Design review of a nanobody against a bacterial DUF4259 domain-containing protein

A glutamine sits midway along a helix of this bacterial DUF4259 domain-containing protein, with a glutamate one turn before it and an aspartate one turn after. The acidic, mostly helical surface around it is the site for a nanobody (VHH). All structures and binding effects described here are inferred by computation, not observed in experiments.

Target sequence: MGTWSTDPFGNDTAVDWIYALVEANDLSFIAETLQNVIDIGSDYLEVPEADEAIAAADTIARLKGNFYVKNSYTESLDQWVQNHKLTPPQALVDLAILAMNRILTEPSELLELWQDSEDFDDWAREIQDLKDRLR

Starting nanobody: QVQLVESGGGSVQAGGSLRLSCAASGYTFNISQMAWFRQAPGKGDERVAVILRVAGYTNYADSVKGRFTISQDNAKNTVYLQMNSLKPEDTALYYCASKDKGNRSRTYDNWGQGTQVTVSS

Co-folded model of the target and the binder:
Amino acid sequence: MGTWSTDPFGNDTAVDWIYALVEANDLSFIAETLQNVIDIGSDYLEVPEADEAIAAADTIARLKGNFYVKNSYTESLDQWVQNHKLTPPQALVDLAILAMNRILTEPSELLELWQDSEDFDDWAREIQDLKDRLR
Amino acid sequence: QVQLVESGGGSVQAGGSLRLSCAASGYTFNISQMAWFRQAPGKGDERVAVILRVAGYTNYADSVKGRFTISQDNAKNTVYLQMNSLKPEDTALYYCASKDKGNRSRTYDNWGQGTQVTVSS
Repeated sequence: MGTWSTDPFGNDTAVDWIYALVEANDLSFIAETLQNVIDIGSDYLEVPEADEAIAAADTIARLKGNFYVKNSYTESLDQWVQNHKLTPPQALVDLAILAMNRILTEPSELLELWQDSEDFDDWAREIQDLKDRLR
Repeated sequence: QVQLVESGGGSVQAGGSLRLSCAASGYTFNISQMAWFRQAPGKGDERVAVILRVAGYTNYADSVKGRFTISQDNAKNTVYLQMNSLKPEDTALYYCASKDKGNRSRTYDNWGQGTQVTVSS
């Protein structure tokens, strides 16, 4: 029901996040989403904040022209990217990378869940690929 | 829990400058971002500037881009709005808002009472 692949938009939380994003006309919602992960500090990072931050980071990569895959789940996001030719500032790119690193660091609920699955290596590779696409 | 108090409003001739302040008190450690809004007579609210406390990311409404600058002094729990090259259409009640950590919605949690800015030609 909630998660069907290791890619950034392979879960309901990320797809629902798109519906909120397409109402925006600037990068502030993306920046807020990433800051929510950083605001956790050393406390337990829960899945919704992590999944939304991965979606936000991937959106930054798409704005830079470095997208991985386009499919039916990302259709409205890809239209939004086309219609809002926004240039992510380096500070926002750095924030995205910092958030990805936090998701990969305990205590992180999303990390724990994938570590217990047969798909962990694929998921970890997807996050590393995302970090590379942000640079 | 968070109280916001604006100051610095007043009257100025077109082309002039004003600097607004918004002092936060109470549970200020819980603030994730601050924004300036304005409401002109007969118009809806407009978010003119936003600043994220930790990330430092700022953004501006197109109508004020290049003329207004938002900044923060986190040691004083204060955000500022430097308004330059003011125009009569900038006349409005200016008020600040804050969003608490953990608020994933598009709505703000705390609001100030506002300070009036009047720009005459």

Numbering is sequential along each chain and follows no antibody scheme. The target's glutamine, Gln35, hydrogen bonds to the backbone of the binder's CDR1 and CDR2 loops. Binder Arg47, Lys99 and Arg104 form salt bridges with target Asp26, Glu32 and Glu52, respectively. Each round mutates the current lead, meaning the best design so far.

Round 1 changes valine 54 to threonine in the binder's CDR2. The valine rests against target Gln35 and hydrogen bonds to it through the backbone. The prediction for this binder against the target: an improvement on the starting design. Threonine keeps those contacts and adds a hydrogen bond to target Asp39. It probably helps by retaining valine's branched shape while offering the acid a hydroxyl. Thr54 is carried forward.

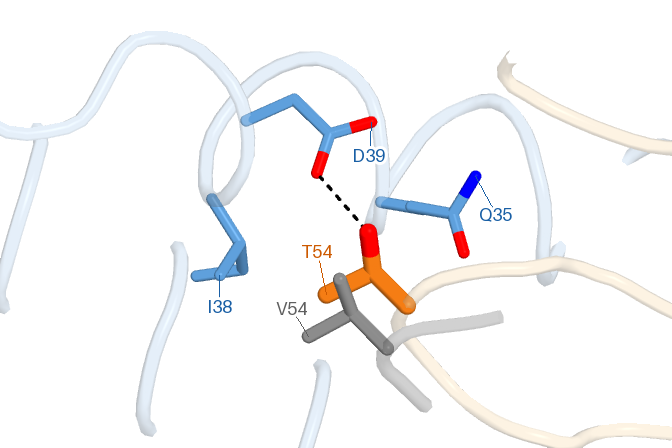
Valine 54 to threonine, with the old side chain in gray, the new one in orange, and target Gln35, Ile38 and Asp39 in blue. Here and below, any dashes link polar atoms that lie close in one sampled model; only those that persist from model to model count as bonds in the text.

Round 2 changes threonine 54 to asparagine, replacing the residue that now touches target Gln35 and Asp39. Here is what the mutation does to this binder: it lowers predicted affinity. Asparagine makes the same kinds of contact, so these do not explain the loss. Threonine's branching near the backbone may hold the loop in a more suitable shape.

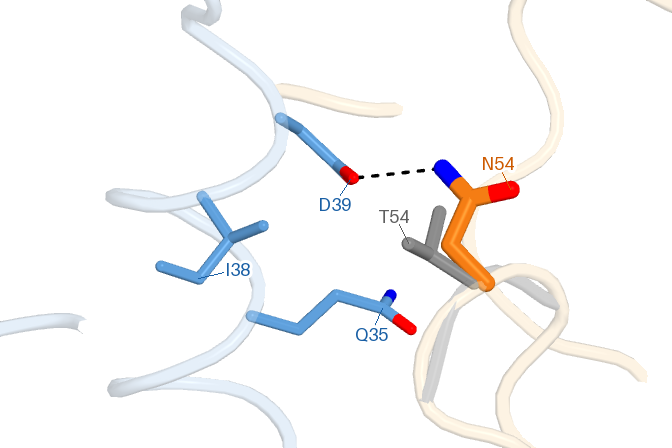
Threonine 54 to asparagine, beside target Gln35, Ile38 and Asp39.

Round 3 changes tyrosine 57 to leucine in CDR2, where the ring lies across target Leu27, Ser28 and Ala31. What this variant does to modelled binding, relative to the current lead, is reduce it. Leucine leaves that patch for target Leu92, and binder Ala55 gains contact with target Leu95. These contacts apparently cannot replace a broad ring lying against the helix.

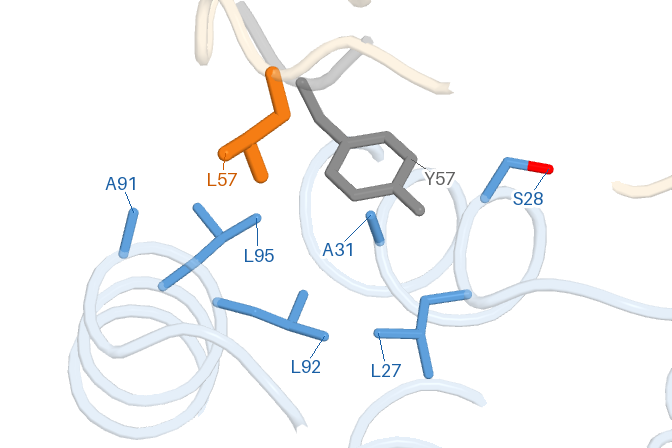
Tyrosine 57 to leucine, with target Leu27, Ser28, Ala31, Leu92 and Leu95.

Round 4 changes arginine 53 to leucine, at a CDR2 position that only grazes target Gln35. Our model suggests that the mutation has no appreciable effect on recognition of the target. Leucine is just as peripheral, which probably explains why losing the charge matters so little. The lead keeps Arg53.

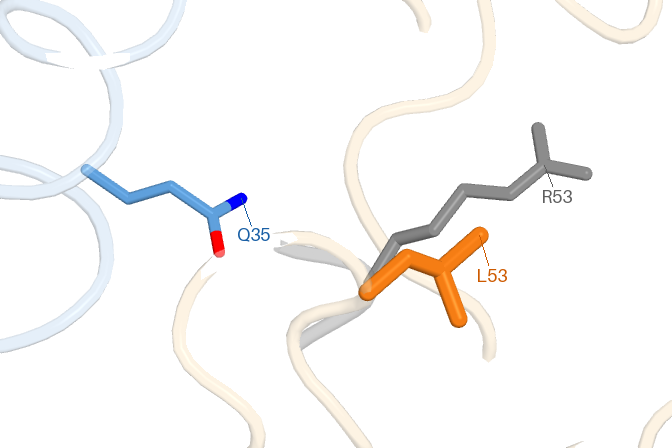
Arginine 53 to leucine, near target Gln35.

Round 5 changes leucine 52 to phenylalanine in CDR2. The leucine nestles against target Ala31, Glu32 and Gln35. Under this mutation, predicted affinity goes down sharply. The ring touches the same residues, but binder Ser32 and Thr54 lose their backbone hydrogen bonds to Gln35. Ser32 bonds to target Asp39 instead, while Thr54 forms a different bond to Gln35 and shifts its packing to target Ile38. The extra bulk seems to push the loops out of position.

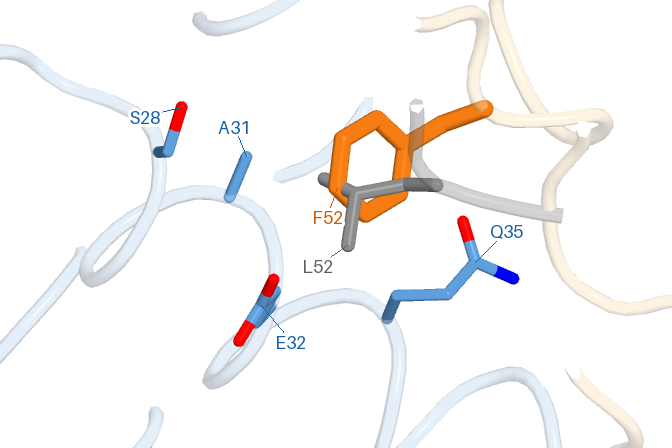
Leucine 52 to phenylalanine, with target Ser28, Ala31, Glu32 and Gln35.

Round 6 changes tyrosine 57 to lysine, replacing the binder's ring over target Leu27, Ser28 and Ala31. The computed result: a large regression from the current lead. The variant cannot be placed reliably on the target, so its contacts are unknown. Like leucine, lysine lacks a flat aromatic face, and its charge may suit this largely nonpolar patch poorly.

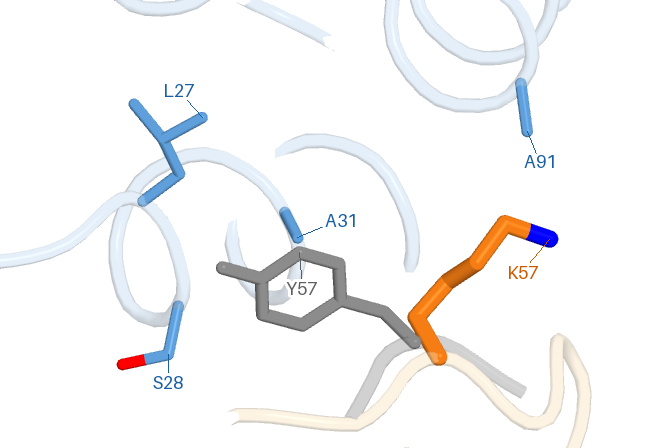
Tyrosine 57 to lysine, laid onto the earlier design's pose beside target Leu27, Ser28, Ala31 and Ala91.

Round 7 changes valine 50 to tyrosine in CDR2, where the valine just brushes target Ser28. Here is what that does to the binder: it greatly lowers expected affinity. No dependable bound arrangement emerges to explain why. One possibility is that a ring tipped with a hydroxyl cannot be accommodated among this lead's neighbouring side chains.

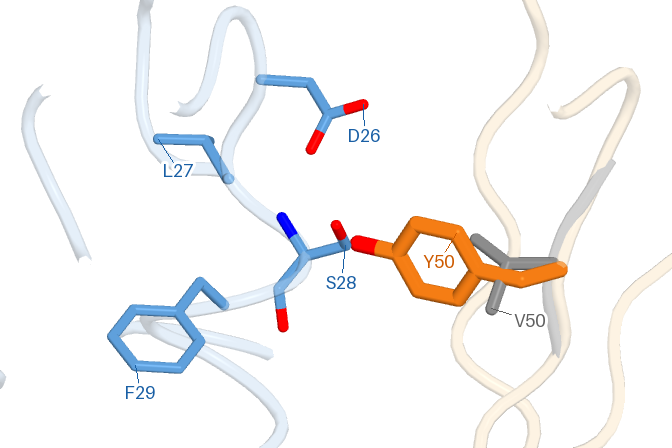
Valine 50 to tyrosine, overlaid on the earlier design's pose with target Asp26, Leu27, Ser28 and Phe29.

Round 8 changes arginine 104 to proline in CDR3. The arginine lies along target Glu49 and Glu52 and forms a salt bridge with the latter. What the variant does to predicted binding is reduce it severely. Proline finds no stable contact, and binder Arg106 loses its hold on target Phe29. Proline's constrained backbone may distort the loop, with nothing to make up for the lost contacts.

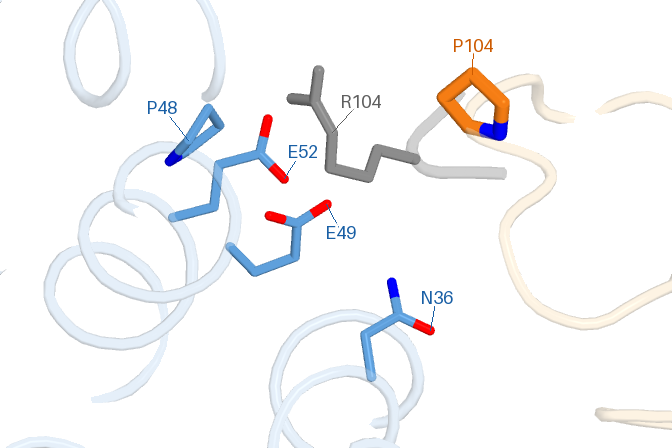
Arginine 104 to proline, with target Asn36, Pro48, Glu49 and Glu52.

Round 9 changes glutamine 33 to serine in CDR1, where the glutamine hydrogen bonds to target Glu32. Our model suggests that this greatly enhances recognition of the target. Serine keeps the hydrogen bond, and binder Lys99 now packs against Glu32 as well as pairing with its charge. The shorter side chain probably leaves room for the lysine to settle closer. Ser33 joins Thr54 in the current lead.

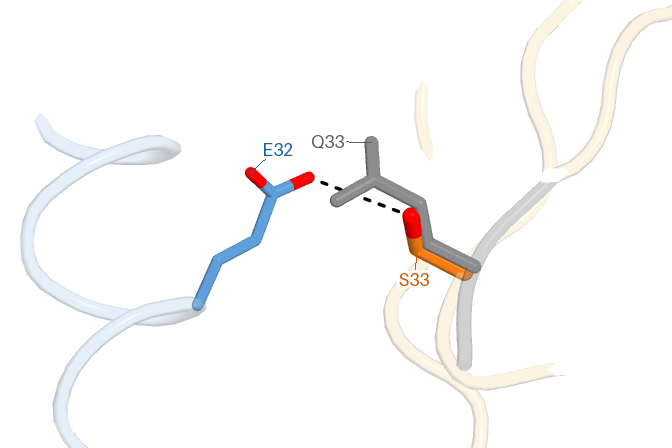
Glutamine 33 to serine, beside target Glu32.

Round 10 changes valine 50 to phenylalanine. In the current lead, this valine has only glancing contact with target Ser28 and Glu32. Under the mutation, computed affinity holds roughly steady. The ring presses against both residues and binder Tyr57 reaches target Pro89, but binder Ser32 and Thr54 trade their backbone bonds to target Gln35 for other hydrogen bonds. Gains and losses may cancel. The contrast with tyrosine could reflect either the missing hydroxyl or the room made by Ser33, since both differ. Val50 stays.

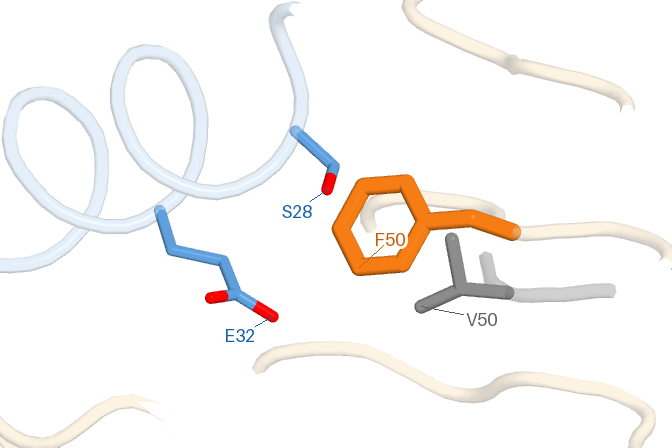
Valine 50 to phenylalanine, with target Ser28 and Glu32.

Round 11 changes arginine 104 to leucine. The binder's arginine now touches target Pro48 as well as Glu49 and Glu52. The prediction against the target: essentially no change from the current lead. Leucine moves to target Phe29, Glu32 and Thr33, and the backbone of binder Gly102 bonds to target Asn36, while binder Ser33 loses its bond to Glu32. Set beside proline, this suggests that the salt bridge is dispensable if the loop finds other contacts. Arg104 stays.

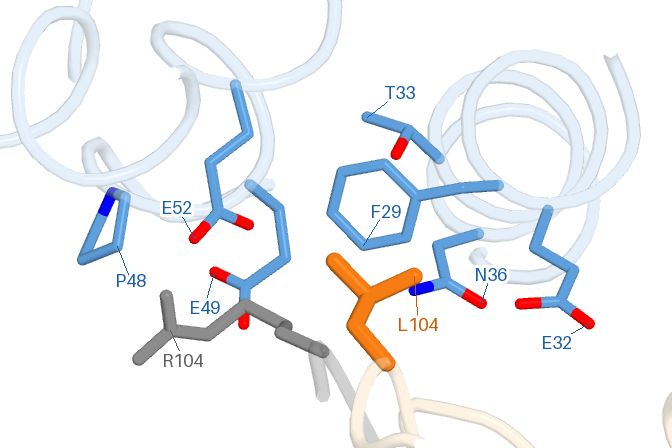
Arginine 104 to leucine, among target Phe29, Glu32, Thr33, Asn36, Pro48, Glu49 and Glu52.

Round 12 changes arginine 106 to histidine in CDR3, where the arginine leans on target Ala20, Glu23 and Phe29. Here is what the mutation does: it leaves predicted affinity about the same. Histidine covers the same residues and adds a hydrogen bond to the backbone of Ala20, perhaps offset by the lost bond between binder Ser33 and target Glu32. The lead keeps Arg106.

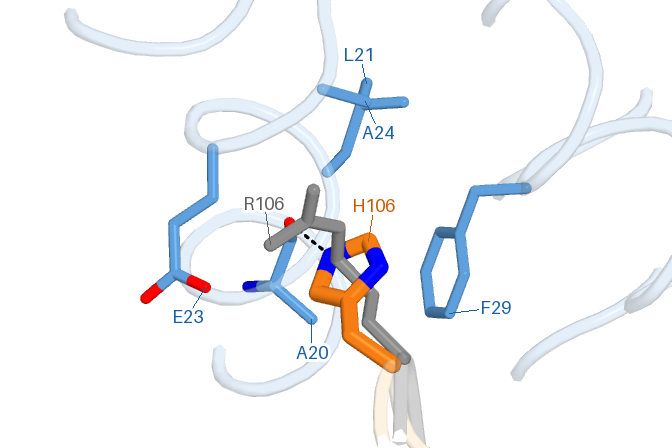
Arginine 106 to histidine, with target Ala20, Glu23 and Phe29.

Round 13 changes leucine 52 to methionine, at the binder position facing target Ala31, Glu32 and Gln35. What this variant does to modelled binding, relative to the current lead, is weaken it greatly. Methionine still touches Ala31 and Glu32 but loses Gln35. A flexible, unbranched chain apparently fills this space less well than leucine, despite being similarly hydrophobic.

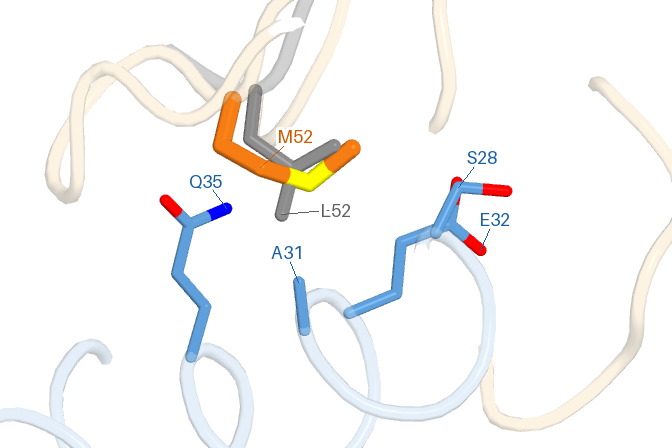
Leucine 52 to methionine, with target Ser28, Ala31, Glu32 and Gln35.

Round 14 changes threonine 54 to tyrosine. The binder's threonine sits against target Gln35 and bonds to both it and Asp39. Our model suggests that the mutation hinders recognition of the target. Only the backbone bond to Gln35 survives. Tyrosine also has a hydroxyl, but probably carries it too far out to meet Asp39.

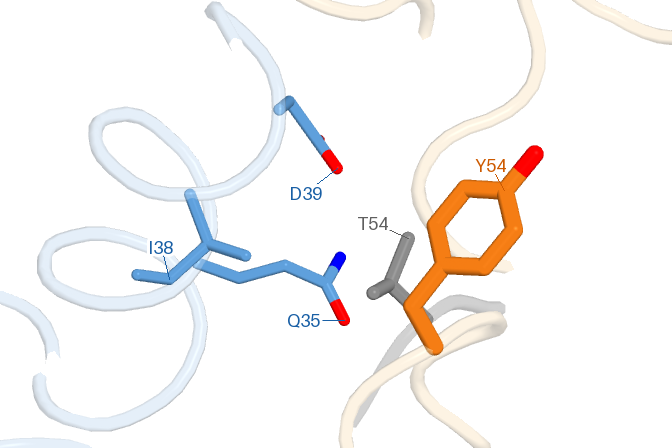
Threonine 54 to tyrosine, beside target Gln35, Ile38 and Asp39.

Round 15 changes asparagine 59 to lysine in CDR2, where the asparagine rests against target Asp26. Under this mutation, expected affinity falls steeply. The modelled complex is too uncertain to supply contacts or an explanation. Lysine beside an aspartate looks attractive, but binder Arg47 already pairs with Asp26, and another long, positive side chain may crowd or repel it.

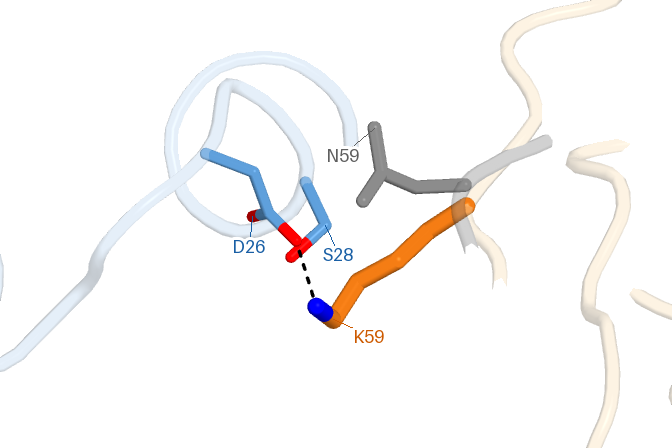
Asparagine 59 to lysine, superimposed on the earlier design's pose with target Asp26 and Ser28.

Round 16 changes leucine 52 to proline, again where the binder meets target Ala31, Glu32 and Gln35. The predicted result: a large regression from the current lead. Proline touches only Gln35. Binder Ser32 and Thr54 lose their backbone bonds to that residue, and binder Ser33 loses its bond to Glu32. New contacts, including a salt bridge from binder Arg47 to Glu32, do not compensate. Proline likely both underfills the space and disturbs the backbone.

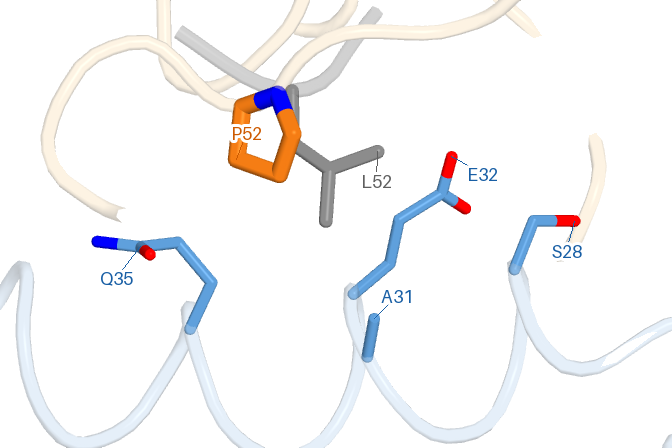
Leucine 52 to proline, with target Ser28, Ala31, Glu32 and Gln35.

The best design overall is the lead from round 9, which combines valine 54 to threonine with glutamine 33 to serine. It is predicted to bind far better than the starting nanobody, and its interface is modelled with confidence.

Final nanobody: QVQLVESGGGSVQAGGSLRLSCAASGYTFNISSMAWFRQAPGKGDERVAVILRTAGYTNYADSVKGRFTISQDNAKNTVYLQMNSLKPEDTALYYCASKDKGNRSRTYDNWGQGTQVTVSS

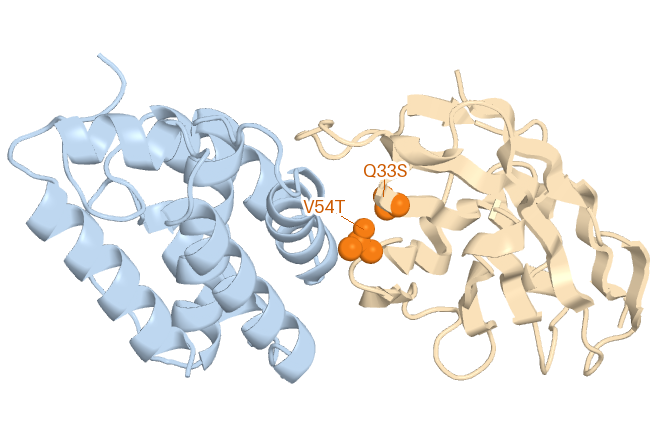
The whole final complex, with the target in pale blue, the binder in pale orange, and the mutated side chains Ser33 and Thr54 as orange spheres.

The predictions favor a binder that fits closely against the target helix bearing Glu32, Gln35 and Asp39. On the binder, that means leucine at 52, tyrosine at 57, and compact hydroxyl side chains at 33 and 54. Ser33 shares target Glu32 with Lys99, while Thr54 reaches target Asp39 and keeps its backbone bond to Gln35. Beside target Asp26, the predictions favor keeping binder Asn59 alongside Arg47.

There is more latitude elsewhere on the binder. Phenylalanine at 50, leucine at 53 or 104, and histidine at 106 are each tolerated singly, without predicted gain. The predictions argue against proline at 52 or 104, phenylalanine or methionine at 52, asparagine or tyrosine at 54, and loss of the ring at 57. They also disfavor tyrosine at 50, at least alongside Gln33, and lysine at 59. Acidic as this site is, the modelled gains come from small, neutral side chains that hydrogen bond to its acids.